The target is a site-specific DNA-methyltransferase (adenine-specific) from Flavobacteriales.

Target sequence: MSADEIANKLWNLCNVLRDDGVTYHQYLNELTYILFLKLSEVKDFENHIPEEYRWRGFVEEHDNNEAFERYKKFLVSISGVTSSPSIKEIYNNASTSLRKPVNFNTLVQSIEKLDWYEENDRDVMGDIYESY

Starting minibinder sequence: KKEELEFAFADMFKKMKEVLQEVKEYEEEDRKNGGGNSDSDSKIMEKYIKKFLRYFKEFLKEFFKIERKEK

The two are predicted to dock like this:
């Protein structure tokens, strides 16, 4: 999936959330938090994240209220417990602007469904599979 | 090698925060004018989202250059 296709899908999600009272600033900020969780899984960076807050756990949690409460706890606590300076900076004073647990789950599942391995046009993610 | 990941993440956040600041300033101006409403704002938001994701794509190129096979 190309970077342009990813952008289009995320844009569609933003239109839905805007009607739910989330500003553009809040939406983009939320995307940053959630994308980083996925990227931490991709590069095996999750050693700096307590096991209970790792990406796979959010993907596999089908109770939206449980997942959203866990996410809120993650945002509040991670800066105080991580040994990673970048994680501390990213989540410093973090809080969620989302109000509905279903909207958080939609973002998580939509990001997981994206193909982070571009097949053709341009490498979005370089190559874990070494397609060269 | 973990430090290269730290730099890549920090750079991504800095660039995305720059776009976030631009969006925040635009939303502040629009509010002062009584709201340009969704039609014009949708085009400008699309531009900012594309800029945000372009920076994310640039980050990904650097991110995957950092070797996965750390020993």
């Amino acid at each position: 999936m190309s970077a342009d296709e990813i952008a289009n899908k995320l844009w569609n999600l933003c239109n839905v959330l805007r009607d739910d009272g989330v500003t553009y600033h809040q939406y983009l900020n939320e995307l940053t938090y959630i994308l980083f969780l996925k990227l931490s899984e991709v590069k095996d960076f999750e050693n700096h994240i307590p096991e209970e807050y790792r990406w796979r756990g959010f993907v596999e949690e089908h109770d939206n209220n449980e997942a959203f409460e866990r996410y809120k706890k993650f945002l509040v606590s991670i800066s105080g417990v991580t040994s990673s300076p970048s994680i501390k900076e990213i989540y410093n004073n973090a809080s969620t602007s989302l109000r509905k647990p279903v909207n958080f789950n939609t973002l998580v599942q939509s990001i997981e469904k994206l193909d982070w391995y571009e097949e053709n046009d341009r490498d979005v993610m370089g190559d874990i599979y070494e397609s060269y | 090698k973990k430090e290269e990941l730290e730099f890549a993440f920090a750079d991504m956040f800095k660039k995305m925060k720059e776009v976030l600041q631009e969006v925040k300033e635009y939303e502040e101006e629009d509010r002062k004018n009584g709201g340009g409403n969704s039609d014009s704002d949708s085009k400008i938001m699309e531009k900012y989202i594309k800029k945000f994701l372009r920076y994310f794509k640039e980050f990904l190129k650097e991110f995957f250059k950092i070797e996965r096979k750390e020993k």

All structures and binding outcomes described here are computed predictions, not measurements.

## D41→E and R68→Q

Is a binder carrying D41→E and R68→Q predicted to bind the target more strongly? No, it appears to bind more weakly than the starting design, which remains the current lead. Both sites lie in the binder's second helix, and position 41 makes no lasting contact with either side chain. R68 rests against target K43 despite their shared positive charge. Glutamine removes the repulsion but also the contact, which may matter more.

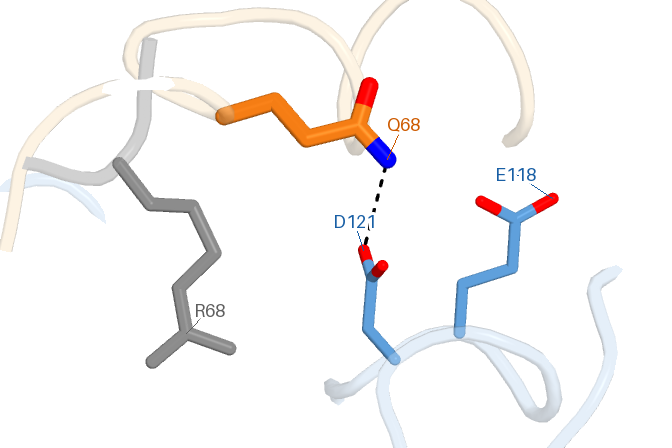
R68→Q near target E118 and D121, with the old binder overlaid on the new pose; the old side chain is gray, the new one orange and target residues blue. Dashes in these pictures mark polar contacts in a single prediction; the description keeps to bonds found in a majority of the models.

## E27→H and F64→Y

Following E27→H and F64→Y, how does the binder compare with the current lead? It is predicted to bind worse, and both are dropped. In the lead, E27 in the first helix hydrogen-bonds to the backbone of target Y24, while F64 only grazes target K43. Losing that bond is a plausible cause, but the variant has no reliable pose to confirm it.

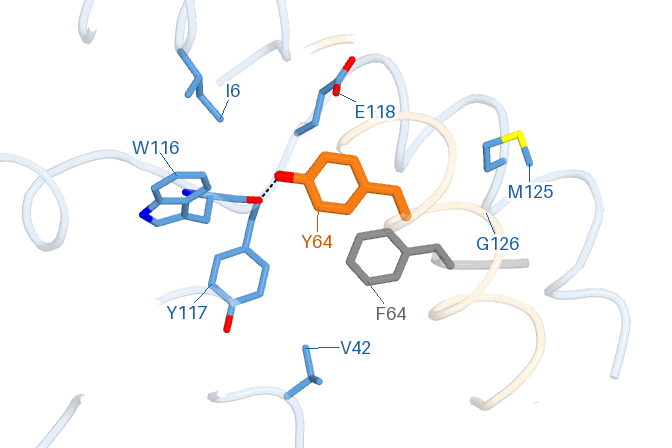
F64→Y with target I6, V42, W116, Y117 and E118.

## M45→I and L53→M

Does the variant with M45→I and L53→M lose predicted affinity? Yes, so the lead stands. Isoleucine keeps methionine's contact with target Y24, but position 53 trades target L10 for A7 and W11. On the other helix, binder E6 loses its hydrogen bonds to target S86, suggesting that even conservative swaps can disturb distant contacts.

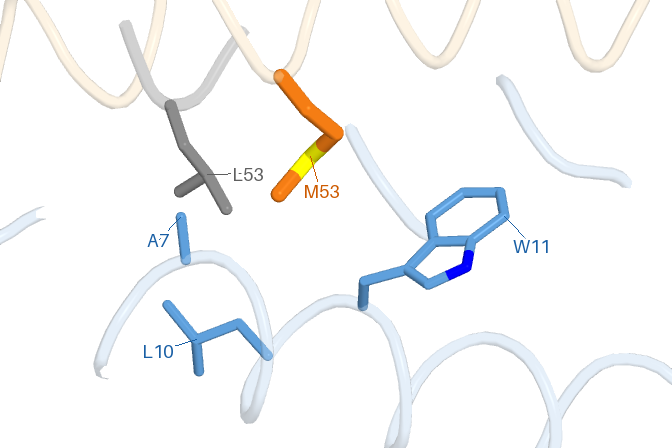
L53→M with target A7, L10 and W11.

## L20→A and E46→P

After L20→A and E46→P, is the binder expected to bind more or less avidly? Apparently neither, and the lead is kept. The smaller alanine holds target L28 but lets go of N29, while position 46 moves from target W11 to Y24. The binder shifts, and new contacts made by its K2, F9 and F13 may offset the losses.

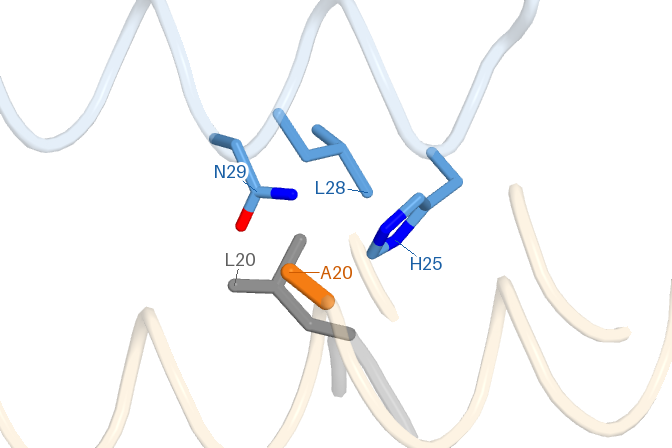
L20→A with target H25, L28 and N29.

## K24→R, F56→I and R68→S

Are K24→R, F56→I and R68→S together predicted to strengthen binding? No, it appears far weaker, and none is kept. In the lead, K24 touches target H25, R68 touches target K43, and F56 sits against a hydrophobic patch of target L35, L39 and W116. The β-branched isoleucine might fit that patch poorly, but without a dependable pose the cause stays open.

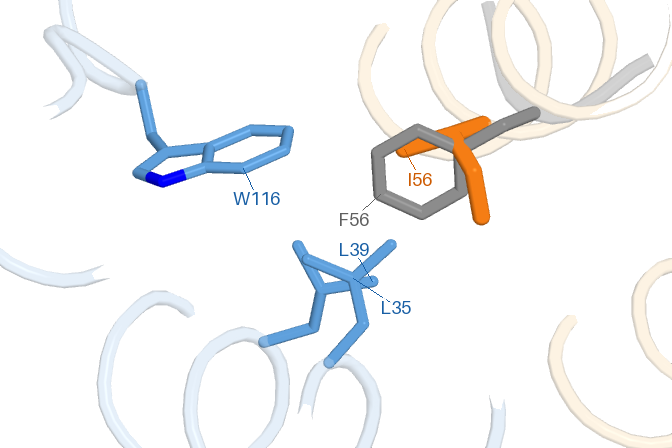
F56→I with target L35, L39 and W116.

## E6→H, E27→W and F52→T

With E6→H, E27→W and F52→T, how does binding compare with the current lead's? It is predicted to be far worse, and the variant is discarded. The lead's E6 hydrogen-bonds to target S84 and S86, its E27 bonds to the backbone of target Y24, and its F52 covers target L28 and L31. Changing two polar anchors and a hydrophobic one at once may be too much, though no trustworthy pose emerges to inspect.

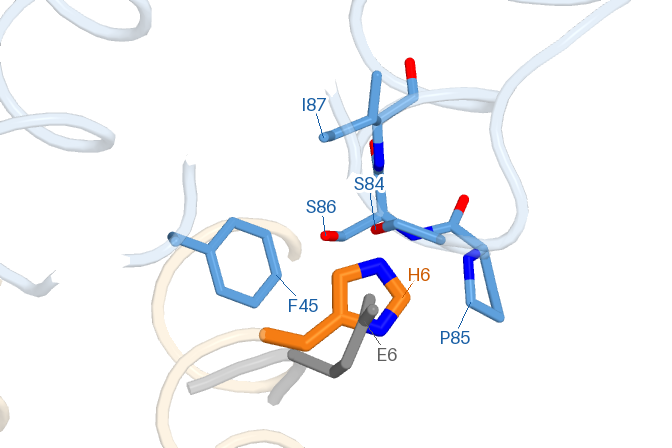
E6→H, overlaid on the earlier design's pose, with target F45 and S84 through I87.

## F63→Y and E67→L

Do F63→Y and E67→L cost the binder predicted affinity? No, it gains affinity, and this variant becomes the current lead. Near the end of the second helix, tyrosine keeps phenylalanine's contacts with target L39 and V42, gives up K43, and adds a hydrogen bond to the L39 backbone. E67 only brushed target K43, whereas leucine lies against V42, a natural partner for a nonpolar side chain. Either mutation, or both, could explain the gain.

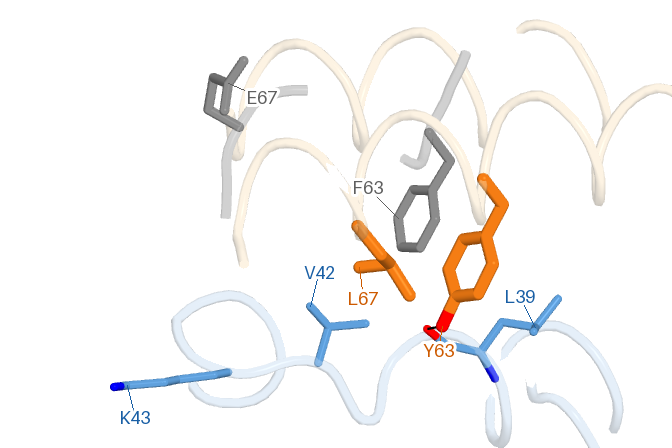
F63→Y and E67→L with target L39, V42 and K43.

## E6→M and F13→L

After E6→M and F13→L, is modelled binding more or less avid? Much less avid, it seems, so the lead holds. Methionine cannot reproduce glutamate's hydrogen bonds to target S84 and S86. Further along the first helix, leucine retains target F36 and I90 but no longer reaches E89. The binder shifts, and a new salt bridge from its K17 to target E89 apparently does not compensate.

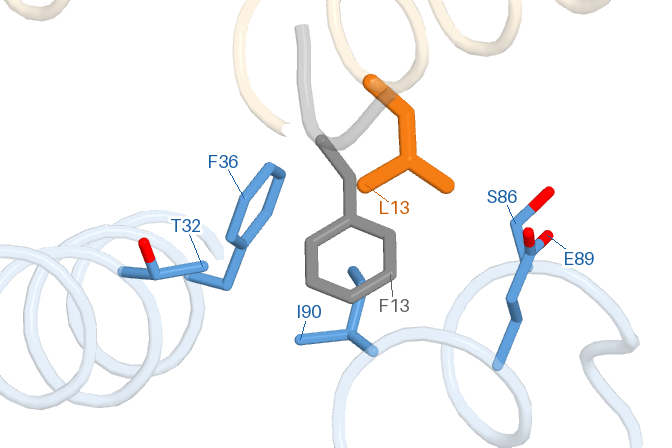
F13→L with target T32, F36, S86, E89 and I90.

## E6→Y and K24→N

Is the variant with E6→Y and K24→N predicted to bind more strongly? No, it appears far weaker and is set aside. Tyrosine leans on target S86 but makes none of glutamate's hydrogen bonds, and the short asparagine scarcely reaches target H25, which lysine lay against. The first helix thus seems to loosen at two distant points.

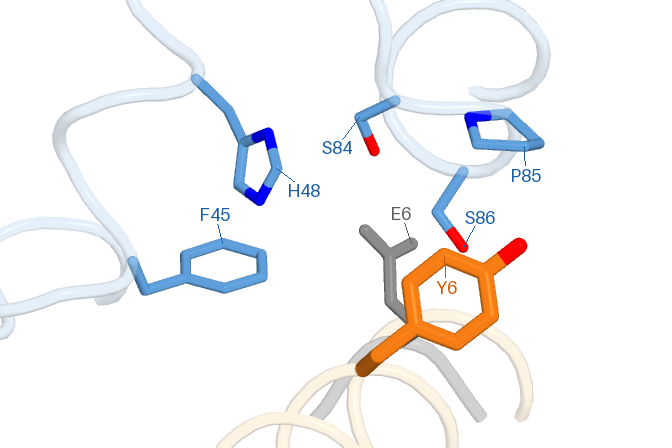
E6→Y with target F45, H48, S84, P85 and S86.

## E6→D and F52→A

Following E6→D and F52→A, how does the binder compare with the current lead? It is predicted to bind far worse, and neither mutation stays. Aspartate still hydrogen-bonds to target S84 and S86 but, one carbon shorter, misses the S86 backbone and target F45. Alanine gives up nearly all of phenylalanine's contact with target L28. Keeping the charge at position 6 is not enough in this pairing.

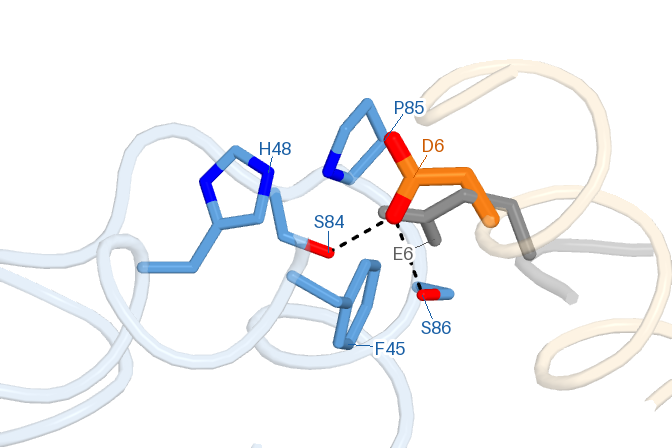
E6→D with target F45, H48, S84, P85 and S86.

## L20→I, M45→F and F56→L

Does combining L20→I, M45→F and F56→L lower predicted affinity? No, affinity rises, and all three enter the current lead. Isoleucine preserves leucine's contacts with target H25, L28 and N29. At binder position 45, methionine touched only target Y24, while phenylalanine spans W11, C14, Y24, Y27 and L28, a largely aromatic pocket well suited to a ring. Position 56 shrinks, keeping target W116 but losing L10, L35 and L39. Filling the pocket is the likeliest source of the gain, though it is not tested alone.

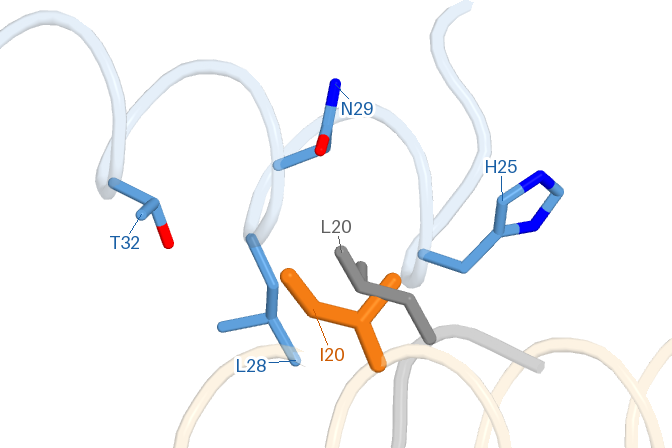
L20→I with target H25, L28, N29 and T32.

## F52→A, L56→H and F64→W

After F52→A, L56→H and F64→W, is the binder expected to bind more or less avidly? Far less avidly, so the lead is unchanged. Alanine abandons target L28, L31 and L35. Position 56 leaves target W116, setting a polar histidine against L35 and L39. Tryptophan extends position 64's reach from target Y117 to M125 and I128, but this probably cannot repay the lost hydrophobic core, and binder E6 also loses its bonds to target S86.

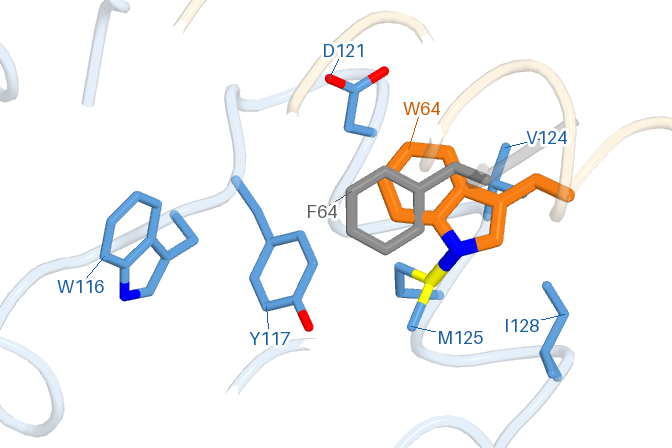
F64→W with target W116, Y117, D121, V124, M125 and I128.

## E6→F, E27→R and F45→L

Is a binder with E6→F, E27→R and F45→L predicted to bind more strongly? No, it appears far weaker and is not pursued. Phenylalanine at position 6 reaches target H48 and I87, but its side chain cannot hydrogen-bond to the serines. Arginine loses glutamate's bonds to target Y24 and H25, where backbone NH groups would favor an acceptor. Leucine at binder position 45 touches only target Y24, leaving most of the aromatic pocket. All three may contribute.

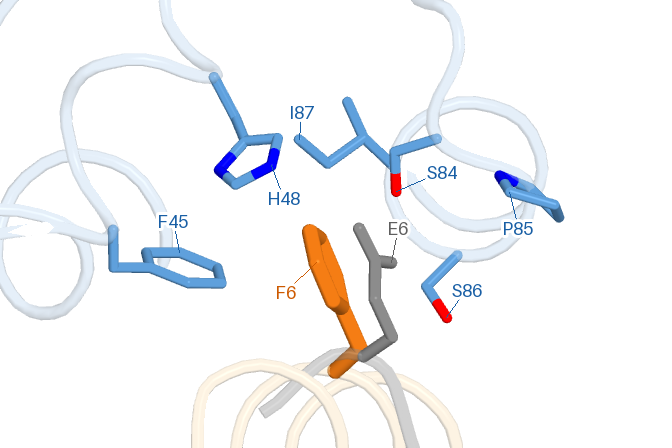
E6→F with target F45, H48 and S84 through I87.

## M16→R and L67→V

With M16→R and L67→V, how does the binder fare against the current lead? It is predicted to bind worse, and both are dropped. Arginine gains hydrogen bonds to target N29 and T32 but loses methionine's contact with F36, while valine still touches target V42. The pose moves, and binder F13 comes away from target T32 and F36. The new polar bonds seem a poor trade for that packing.

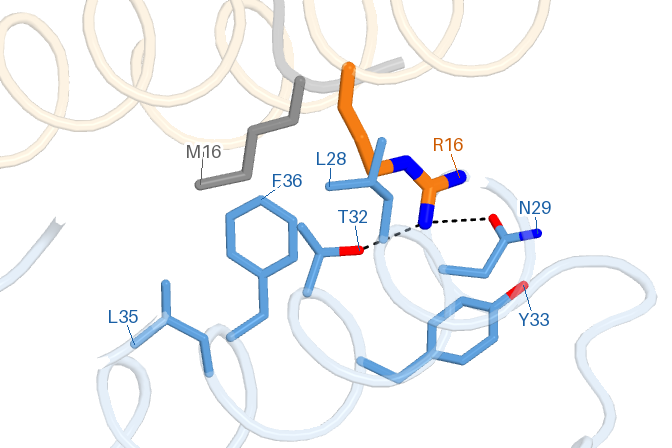
M16→R with target L28, N29, T32, Y33, L35 and F36.

## M16→F, E46→Y and I49→L

Does the variant with M16→F, E46→Y and I49→L lose predicted affinity? No, it gains affinity and takes over as the current lead. Phenylalanine keeps target T32, though not F36. Where E46 hardly met target W11, tyrosine lies against W11 and A7 and hydrogen-bonds to N8, using both ring and hydroxyl. Leucine at 49 keeps target L10 and adds W11. Fuller coverage of that tryptophan plausibly outweighs a lost salt bridge between binder K57 and target E118.

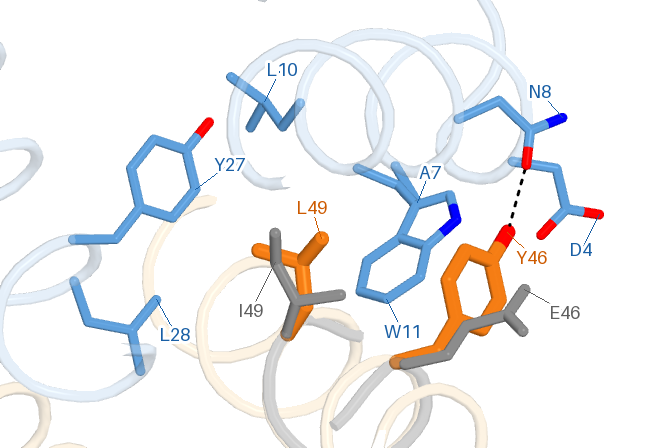
I49→L and E46→Y with target D4, A7, N8, L10 and W11.

## M12→V, V23→Y and E70→N

After M12→V, V23→Y and E70→N, is modelled binding more or less avid? Less avid, it seems, and the lead stays. Valine at 12 firms up a faint contact with target F36, and asparagine removes a like charge near target D44. Tyrosine at 23 meets the same target Y24 and H25 as valine did, yet binder E27 loses its hold on Y24 and binder F16 leaves target T32. The larger ring may crowd this end of the helix.

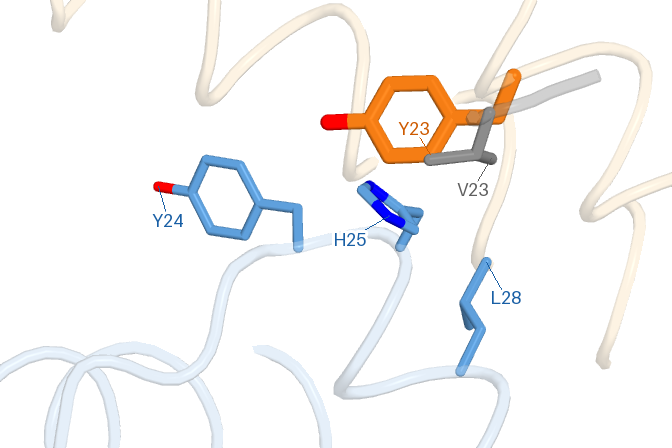
V23→Y with target Y24, H25 and L28.

## E6→H, M12→Y and E27→N

Are E6→H, M12→Y and E27→N predicted to improve binding? No, it appears weaker, so they are not kept. Histidine preserves hydrogen bonds to target S84 and S86 but not to the S86 backbone. Position 12 remains marginal beside target F36. The shorter, neutral asparagine loses E27's bonds to target Y24 and H25, so weakened polar anchors are the probable cause.

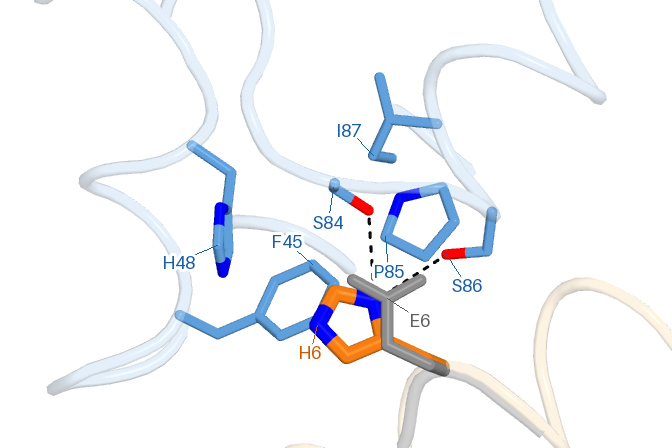
E6→H with target F45, H48 and S84 through I87.

## What the predictions favor

The best design carries M16→F, L20→I, M45→F, E46→Y, I49→L, F56→L, F63→Y and E67→L. It has a confidently modelled interface and is predicted to bind far better than the starting design.

Final sequence: KKEELEFAFADMFKKFKEVIQEVKEYEEEDRKNGGGNSDSDSKIFYKYLKKFLRYLKEFLKEYFKILRKEK

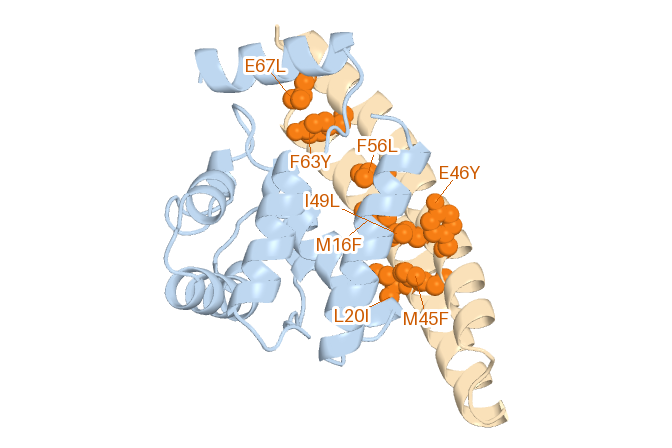
The final complex, with the target pale blue, the binder pale orange and side chains that differ from the start as orange spheres.

The predictions favor a broad hydrophobic face held by two glutamates, though mutations always came in groups, so each position's role is inferred. On the first helix, binder E6 bonds to target S84 and S86, and binder E27 to target Y24 and H25. Every variant replacing either is predicted to bind more weakly. Between them, binder F9, F13, F16, I20 and V23 supply nonpolar packing.

On the second helix, the predictions favor aromatic rings at binder 45 for the pocket between target W11 and Y24, and at binder 52 over target L28, L31 and L35. Binder Y46 and Y63 pair packing with a hydrogen bond, to target N8 and the target L39 backbone respectively. Leucines suit binder positions 49, 53, 56 and 67, covering target L10, W11, W116 and V42.

The predictions argue against replacing the two glutamates, shrinking binder F45 or F52, putting polar side chains at binder 16 or 56, and adding bulk at binder 23.